# Reshaping a minibinder against archaeal TATA-box-binding protein

Target, an archaeal TATA-box-binding protein: MSKVKPIIQIENVVVSVTLNQSLDLMSVVKALPDTVEYEPEQFPGLIFRLKKPKTATLIFNSGRMVCTGAKSEDLAIKAVKRVIRELKRSGIVLIGKPEIKIQNIVASANMGGRIDLEKAVFTLGRTMYEPEQFPGLIYRMDDPKVVILLFASGKLVCTGAKREEEVKQAVYKLQKKLEEEGLITYG

Starting binder, 66 residues: MIFKYLKKASEAKDEKEFEKVLSELKDDFIKKAKDIEDAKEEQNNGIGLATLLTLLRIVYEFFKNQ

Co-folded model of the target and the binder:
Amino acid sequence: MSKVKPIIQIENVVVSVTLNQSLDLMSVVKALPDTVEYEPEQFPGLIFRLKKPKTATLIFNSGRMVCTGAKSEDLAIKAVKRVIRELKRSGIVLIGKPEIKIQNIVASANMGGRIDLEKAVFTLGRTMYEPEQFPGLIYRMDDPKVVILLFASGKLVCTGAKREEEVKQAVYKLQKKLEEEGLITYG
Amino acid sequence: MIFKYLKKASEAKDEKEFEKVLSELKDDFIKKAKDIEDAKEEQNNGIGLATLLTLLRIVYEFFKNQ
């Protein structure tokens, strides 16, 4: 069918953690002063940084956390588990099992062709294209459930996936539709 | 609101201008975070920031070499 393969890159995996207990963030900063930043007058969350994988995790006194920066699901899960281990080493006693959930995967892709956005807005359905506000076409795909920012250059951003496979499915599905409707021109 | 930051990211000419866009977004996030009392909403706001920072970076990278 298509002779051109899109180049797809996972750019970020966002993970949430719910500990279901209150945390004493000042105790954490005292235990891990070189790893964490906590300035509650400026921002209520503690920022826990890892170097490998390079991530930042926001930790709130409610025991809710948000980890960002990992480039794969596997690395994202490893990162949050390491943060939890370091919290335990700081003296926190966990009451129950942490709830870890992949909340969002953001990816970029290059379709390798130029796209007629003016026609695509009327052809794809569930689109928004206001080039004076933003040069990309915003497309809401239902299955997989993602939002795609599509540019005339053939570059795109895919967000809203919960699995890396959903990114692949979305990009290939869009490519097929654009080819079938004569909306993409290769090289 | 979201279009404002996406537009600014697509128009940023260098890392200095792009960092200004990110700084504005972070300031808006901090201001909003101070008014949030619900713990789940606070977490969701953080997820949104992480997502939007990523989107802005990708968009900036797409356009910076034009």
């Amino acid at each position: 069918m298509s002779k051109v393969k899109p180049i797809i890159q996972i750019e970020n995996v966002v993970v949430s953690v719910t500990l279901n207990q209150s945390l004493d963030l000042m105790s954490v900063v005292k235990a891990l002063p070189d790893t964490v930043e906590y300035e509650p007058e400026q921002f209520p969350g503690l920022i826990f940084r890892l170097k490998k994988p390079k991530t930042a995790t926001l930790i709130f006194n409610s025991g809710r956390m948000v980890c960002t920066g990992a480039k794969s699901e596997d690395l994202a899960i490893k990162a949050v588990k390491r943060v939890i281990r370091e919290l335990k080493r700081s003296g926190i006693v966990l009451i129950g099992k942490p709830e870890i959930k992949i909340q969002n995967i953001v990816a970029s892709a290059n379709m390798g062709g130029r796209i007629d956005l003016e026609k695509a807005v009327f052809t794809l359905g569930r689109t928004m294209y206001e080039p004076e506000q933003f040069p990309g076409l915003i497309y809401r795909m239902d299955d997989p459930k993602v939002v795609i920012l599509l540019f005339a250059s053939g570059k795109l951003v895919c967000t809203g996936a919960k699995r890396e496979e959903e990114v692949k499915q979305a990009v290939y599905k869009l490519q097929k539709k654009l080819e079938e409707e004569g909306l993409i021109t290769y090289g | 609101m979201i279009f404002k930051y996406l537009k600014k990211a697509s128009e940023a000419k260098d890392e200095k201008e792009f960092e200004k866009v990110l700084s504005e977004l972070k300031d808006d996030f901090i201001k909003k975070a101070k008014d949030i009392e619900d713990a789940k909403e606070e977490q969701n706001n953080g997820i949104g920031l992480a997502t939007l920072l990523t989107l802005l970076r990708i968009v900036y990278e797409f356009f910076k070499n034009q």

The site was the target's β-sheet and its flanking loops. Binder helix 3 lay across the strands, meeting a mixture of hydrophobic and polar side chains. Helix 1 reached the target loop carrying Phe134 and Pro135, and helix 2 the loop carrying Phe43. All structures and binding effects here were computed, not measured, and may be mistaken.

Each design was built on and compared with the reference, the best binder up to that point. Changes always refer to the binder, and their contact partners to the target.

Design 1. F29Y and E42F replaced residues resting on target Phe43 and Phe60, respectively, while L52M altered one with no stable partner. With these changes, the binder was predicted to grip worse. Phe42 added Pro44, Met52 stayed uninvolved, and Tyr29 left Phe43, which binder Ile30 picked up. These contacts did not explain the decline.

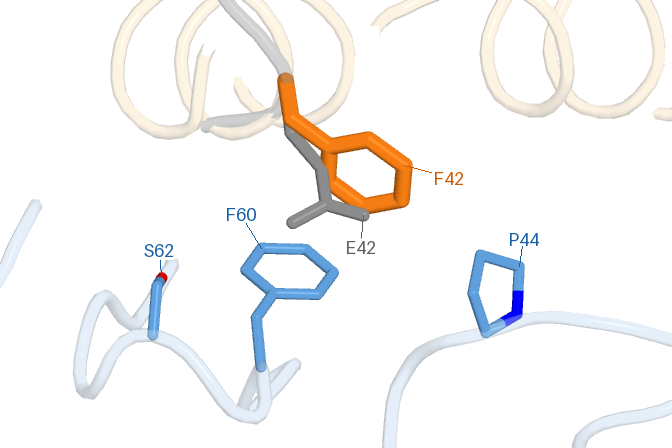
E42F beside target Pro44, Phe60 and Ser62, with the old side chain gray, the new one orange and target residues blue. Throughout, dashed lines are the polar contacts of just the one model drawn; the discussion ignores those that don't recur across predictions.

Design 2. I30T and A33M changed helix 2 residues that grazed target Phe43, and A50F replaced an alanine over Val14 and Thr68. Predicted binding went up, and this became the reference. Phe50 spanned target Leu58, Val66, Cys67 and Thr68, Met33 reached Phe43, Pro44 and Phe60, and Thr30 remained peripheral. Fuller coverage of hydrophobic surface probably helped, though no change could be credited alone.

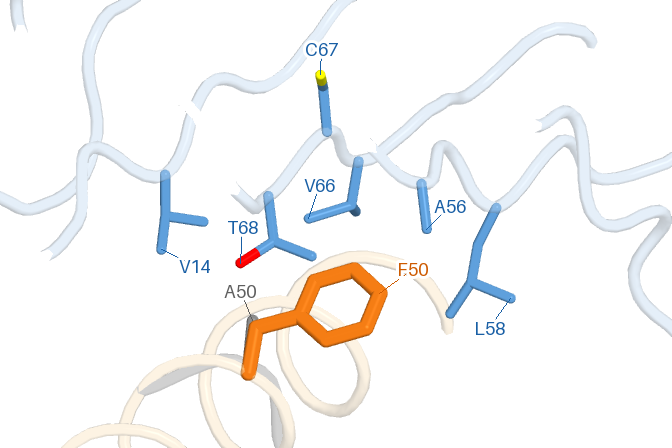
A50F among target Val14, Leu58, Val66, Cys67 and Thr68.

Design 3. K40I and Q43H altered two neighbours of target Arg64. Binder Gln43 had hydrogen-bonded to that arginine and to the backbone of Val17 and Met65. The pair pushed computed binding sharply downward. Ile40 only brushed Arg64, and of those bonds His43 kept just the one to Met65. The ring probably could not reproduce the reach and geometry of glutamine's amide.

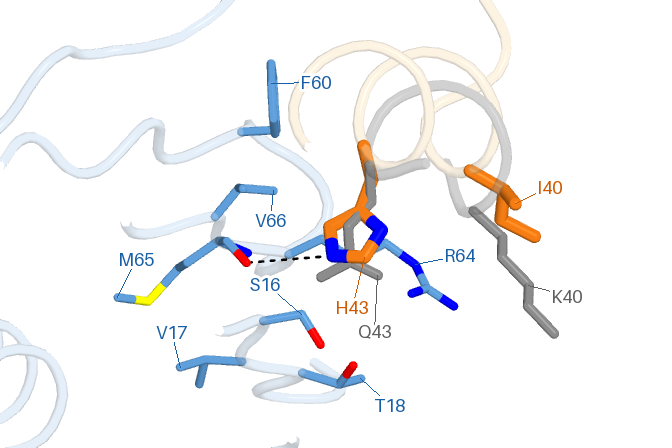
Q43H and K40I near target Val17, Arg64 and Met65.

Design 4. Q43W replaced the same glutamine, while A39Y and G46M enlarged residues that had skimmed the target, the first at Ser62 and Arg64, the second at Leu58 and Val66. Introducing them greatly lowered predicted affinity. Tyr39 hydrogen-bonded to Asn61 and Met46 met Phe43, Leu58 and Phe60, but Trp43 made none of the glutamine's bonds. Binder Phe29 and Met33 also lost contacts, suggesting that the added bulk disturbed helix 2.

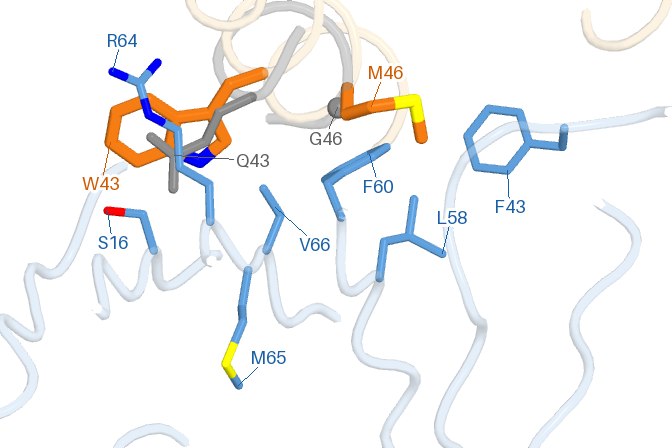
Q43W and G46M with target Phe43, Leu58, Phe60 and Arg64.

Design 5. F50I changed the ring on the target's Leu58 patch, L55F a neighbour of Thr159, and F62I a ring nestled among Ser108, Phe151, Lys155, Leu156 and Val157. The prediction was strongly unfavorable. Ile50 retained only Val66 and Thr68, Ile62 only Phe151 and Lys155, and Phe55 shifted to Leu149 and Val157. The isoleucines seemed too short to fill the space the rings had left.

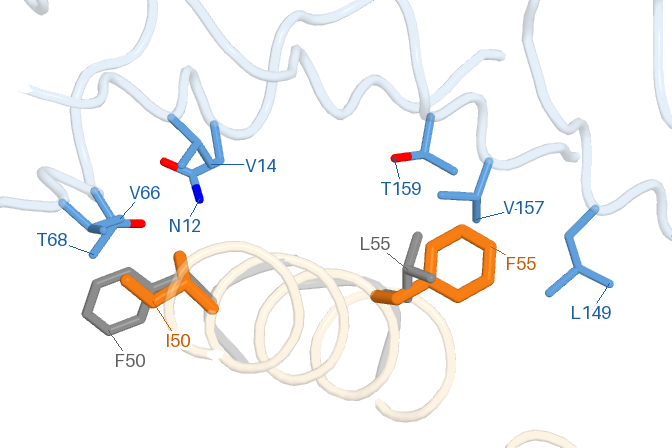
F50I and L55F with target Val66, Thr68, Leu149, Val157 and Thr159.

Design 6. K40R and Q43D changed the partners of target Arg64, and F62I again removed the ring beside Phe151. In this variant, the modelled interaction was heavily disfavored. The binder could not be placed reliably, so no new contacts could be read. Aspartate is shorter than glutamine and lacks its side-chain hydrogen-bond donor, which may have contributed.

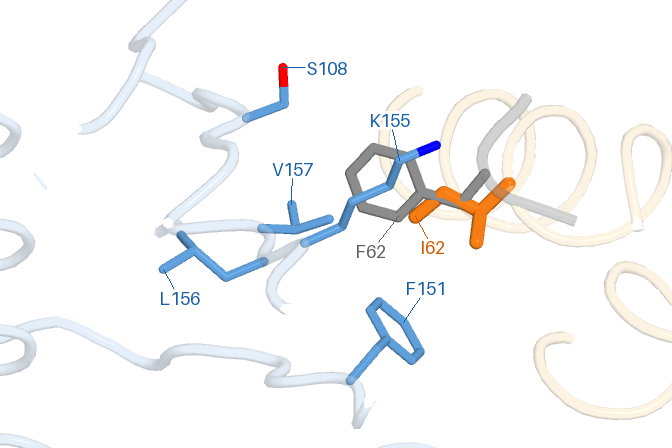
F62I with target Ser108, Phe151, Lys155, Leu156 and Val157.

Design 7. K40L altered the contact with target Arg64, T51V a threonine hydrogen-bonded to Asn104, and F63Y a ring against Pro135 and Phe151. With these, the binder was expected to grip far worse. All kept their neighbours, but Val51 touched Asn104 without bonding to it. Valine resembles threonine in shape, so the missing hydroxyl was a plausible cause.

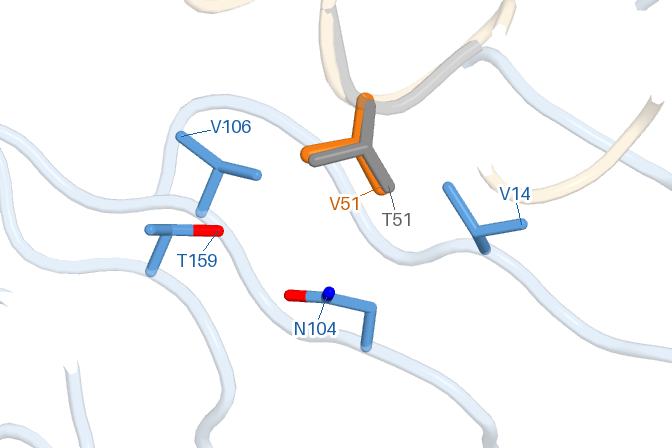
T51V beside target Val14, Asn104, Val106 and Thr159.

Design 8. F50E replaced the ring over target Leu58 and Val66, and I58L a residue against Glu11 and Val157. Computed binding went down steeply. The new leucine kept both partners, whereas Glu50 held target Leu58 and Thr68 but lost Val66 and Cys67. Putting a carboxylate on this largely nonpolar patch was probably costly.

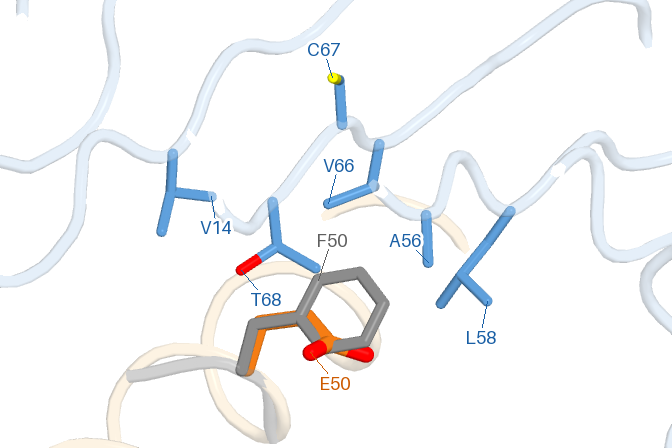
F50E among target Leu58, Val66, Cys67 and Thr68.

Design 9. Q43V replaced the glutamine bonded to the target backbone, and I47L a residue lying on Val14, Val66 and Gln103. Together they drove predicted binding a long way down. Val43 touched Arg64 and Val66 without hydrogen bonds, Leu47 lost Val14, and binder Lys40 left Arg64. Loss of the amide was again a likely factor.

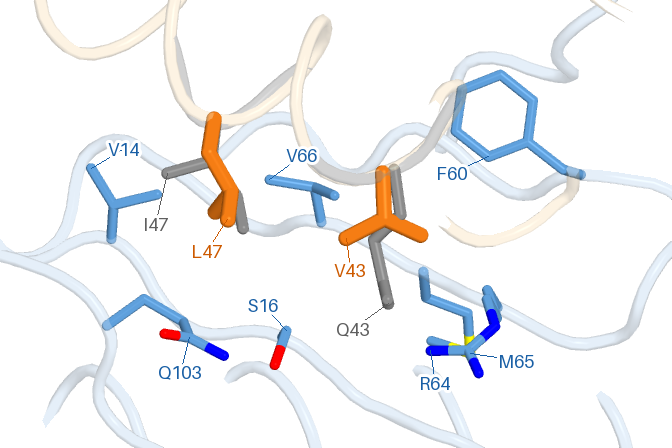
Q43V and I47L with target Val14, Arg64, Val66 and Gln103.

Design 10. K40R changed the lysine against target Arg64, and T51D the threonine bonded to Asn104. Introducing both lowered expected affinity severely. No trustworthy arrangement of the complex emerged, so contacts offered no explanation. Burying a charge at binder position 51 was one possible penalty.

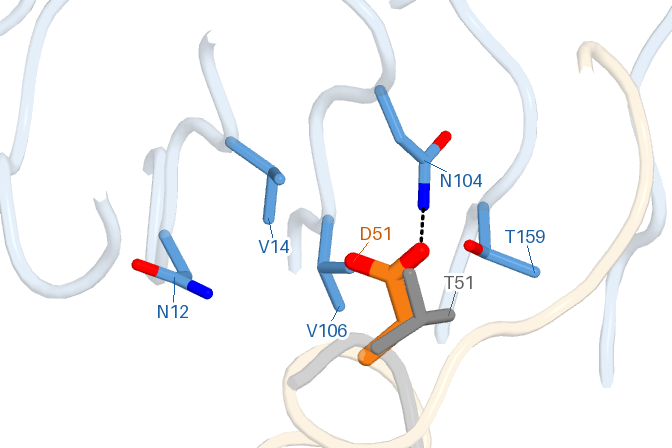
T51D with target Asn12, Asn104, Val106 and Thr159.

Design 11. E42K reversed the charge beside target Phe60, and L55I reshaped the residue touching Thr159. The prediction was favorable, and this became the reference. Lys42 stayed on Phe60, while Ile55 added Val157. Elsewhere, binder Thr30 gained Phe43, Ile58 gained Ser108, and Phe50 lost Cys67. A closer fit to the sheet may have helped, but its effect could not be separated from that of the charge reversal.

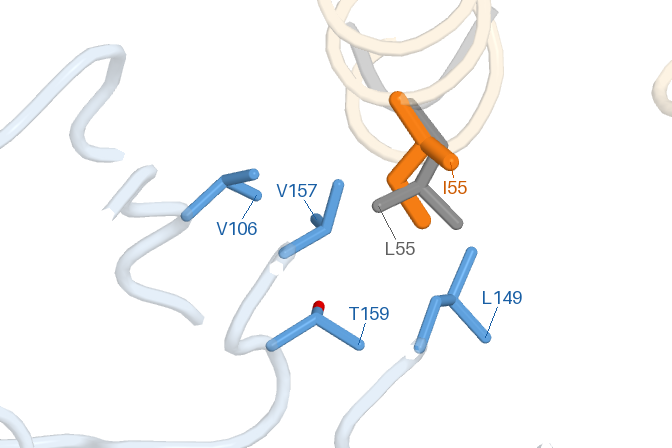
L55I with target Val106, Leu149, Val157 and Thr159.

Design 12. K7R replaced a lysine that bonded to the backbone of target Glu132 and touched Gln133, and K34N one resting on Gln42. The modelled interaction was strongly disfavored. The binder sat differently, with Arg7 bonding to the backbone of Glu41 and Asn34 to that of Gln133. Each had moved to the other's loop, suggesting that the original orientation had become less secure.

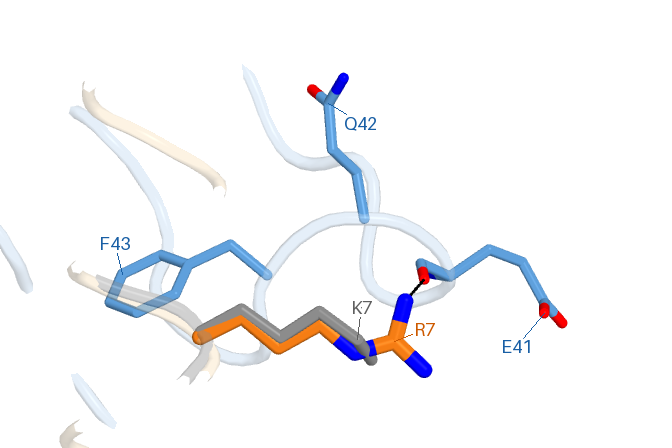
K7R near target Glu41, Gln42 and Phe43, with the old binder laid onto the new pose.

Design 13. K34G, K42F and F50N changed residues touching target Gln42, Phe60 and the Leu58 patch, respectively. The predicted grip was much worse. Phe42 added Pro44, but Gly34 had no lasting contact, Asn50 kept only Thr68, and binder Thr30 and Met33 lost contacts. A small polar amide probably suited the hydrophobic patch poorly.

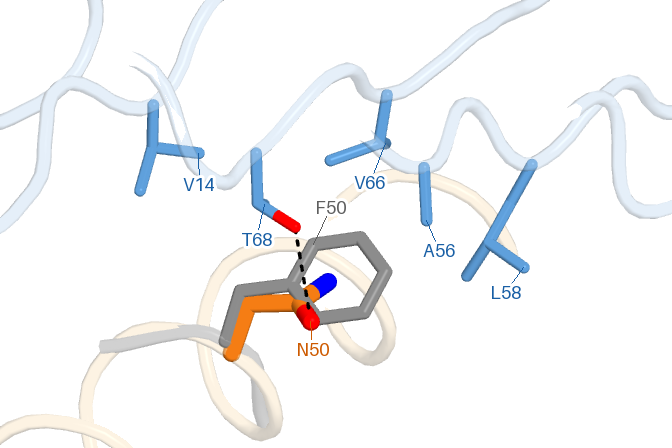
F50N among target Val14, Leu58, Val66 and Thr68.

Design 14. K34R and K42F replaced the lysines against target Gln42 and Phe60. Computed binding went down. Arg34 lost Gln42, while Phe42 touched both Pro44 and Phe60. As in design 1, extra contact from this ring came with no overall gain, though the accompanying change obscured its role.

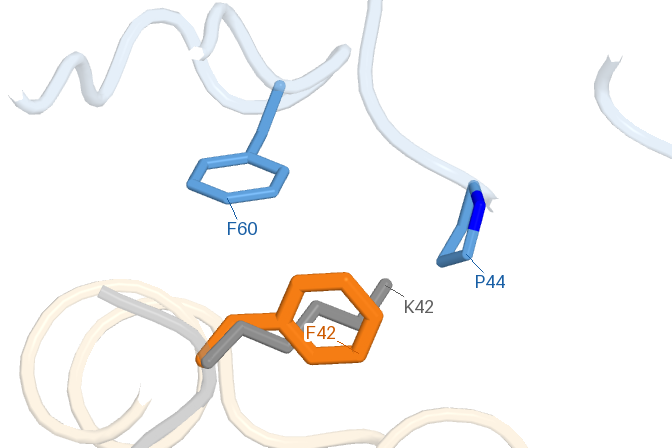
K42F beside target Pro44 and Phe60.

Design 15. F29Y changed the ring on target Phe43, F50L the one on the Leu58 patch, and F63M the one on Pro135 and Phe151. Predicted binding hardly moved, and the reference stayed. Tyr29 lost its contact, but Leu50 and Met63 kept their predecessors' partners, with scattered gains and losses elsewhere. Nonpolar side chains with enough reach could apparently stand in for those two rings.

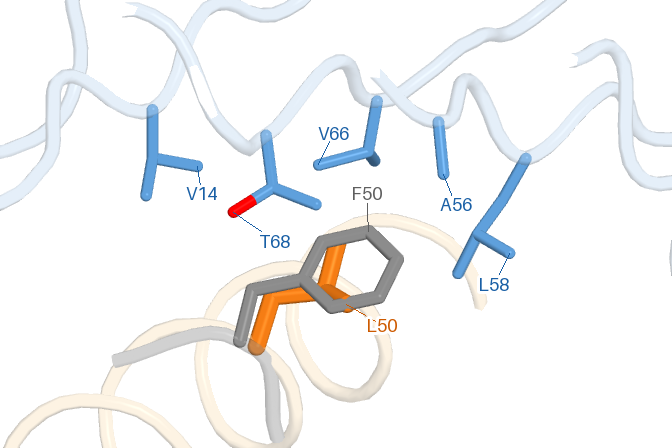
F50L among target Val14, Leu58, Val66 and Thr68.

Design 11 was the best overall, carrying I30T, A33M, E42K, A50F and L55I. It was predicted to bind better than the start, with a confidently modelled interface.

Final binder: MIFKYLKKASEAKDEKEFEKVLSELKDDFTKKMKDIEDAKEKQNNGIGLFTLLTILRIVYEFFKNQ

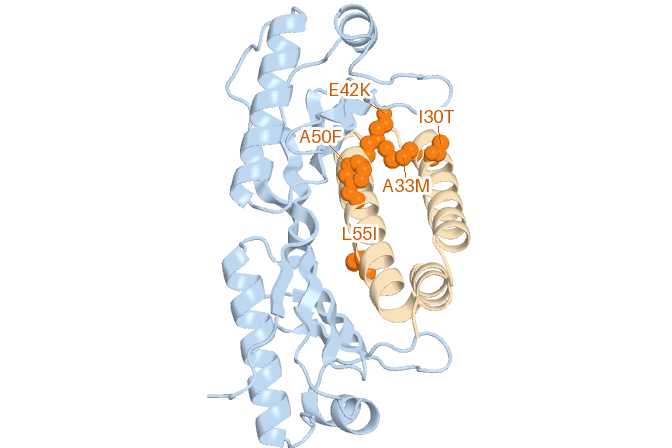
The final complex, with the target pale blue, the binder pale orange and side chains that differ from the start as orange spheres.

The predictions favored a helix 3 that combined hydrophobic coverage with precisely placed polar groups. The best designs kept Gln43 bonded to the target backbone and Arg64, Thr51 to Asn104, and the unvaried Thr54 to Asn12. Across the sheet, they used Ile47, Ile55, Ile58 and Phe62, with phenylalanine or leucine at position 50. At the target's loops, they placed Met33 against Phe43, Lys42 against Phe60, and Lys7 by the backbone of Glu132.

Because changes always came in groups, the warnings are inferences. The predictions argued against replacing binder Gln43 or Thr51, shortening Phe62, putting isoleucine or a polar residue at position 50, or putting phenylalanine at 42. Added bulk did not make up for lost hydrogen bonds.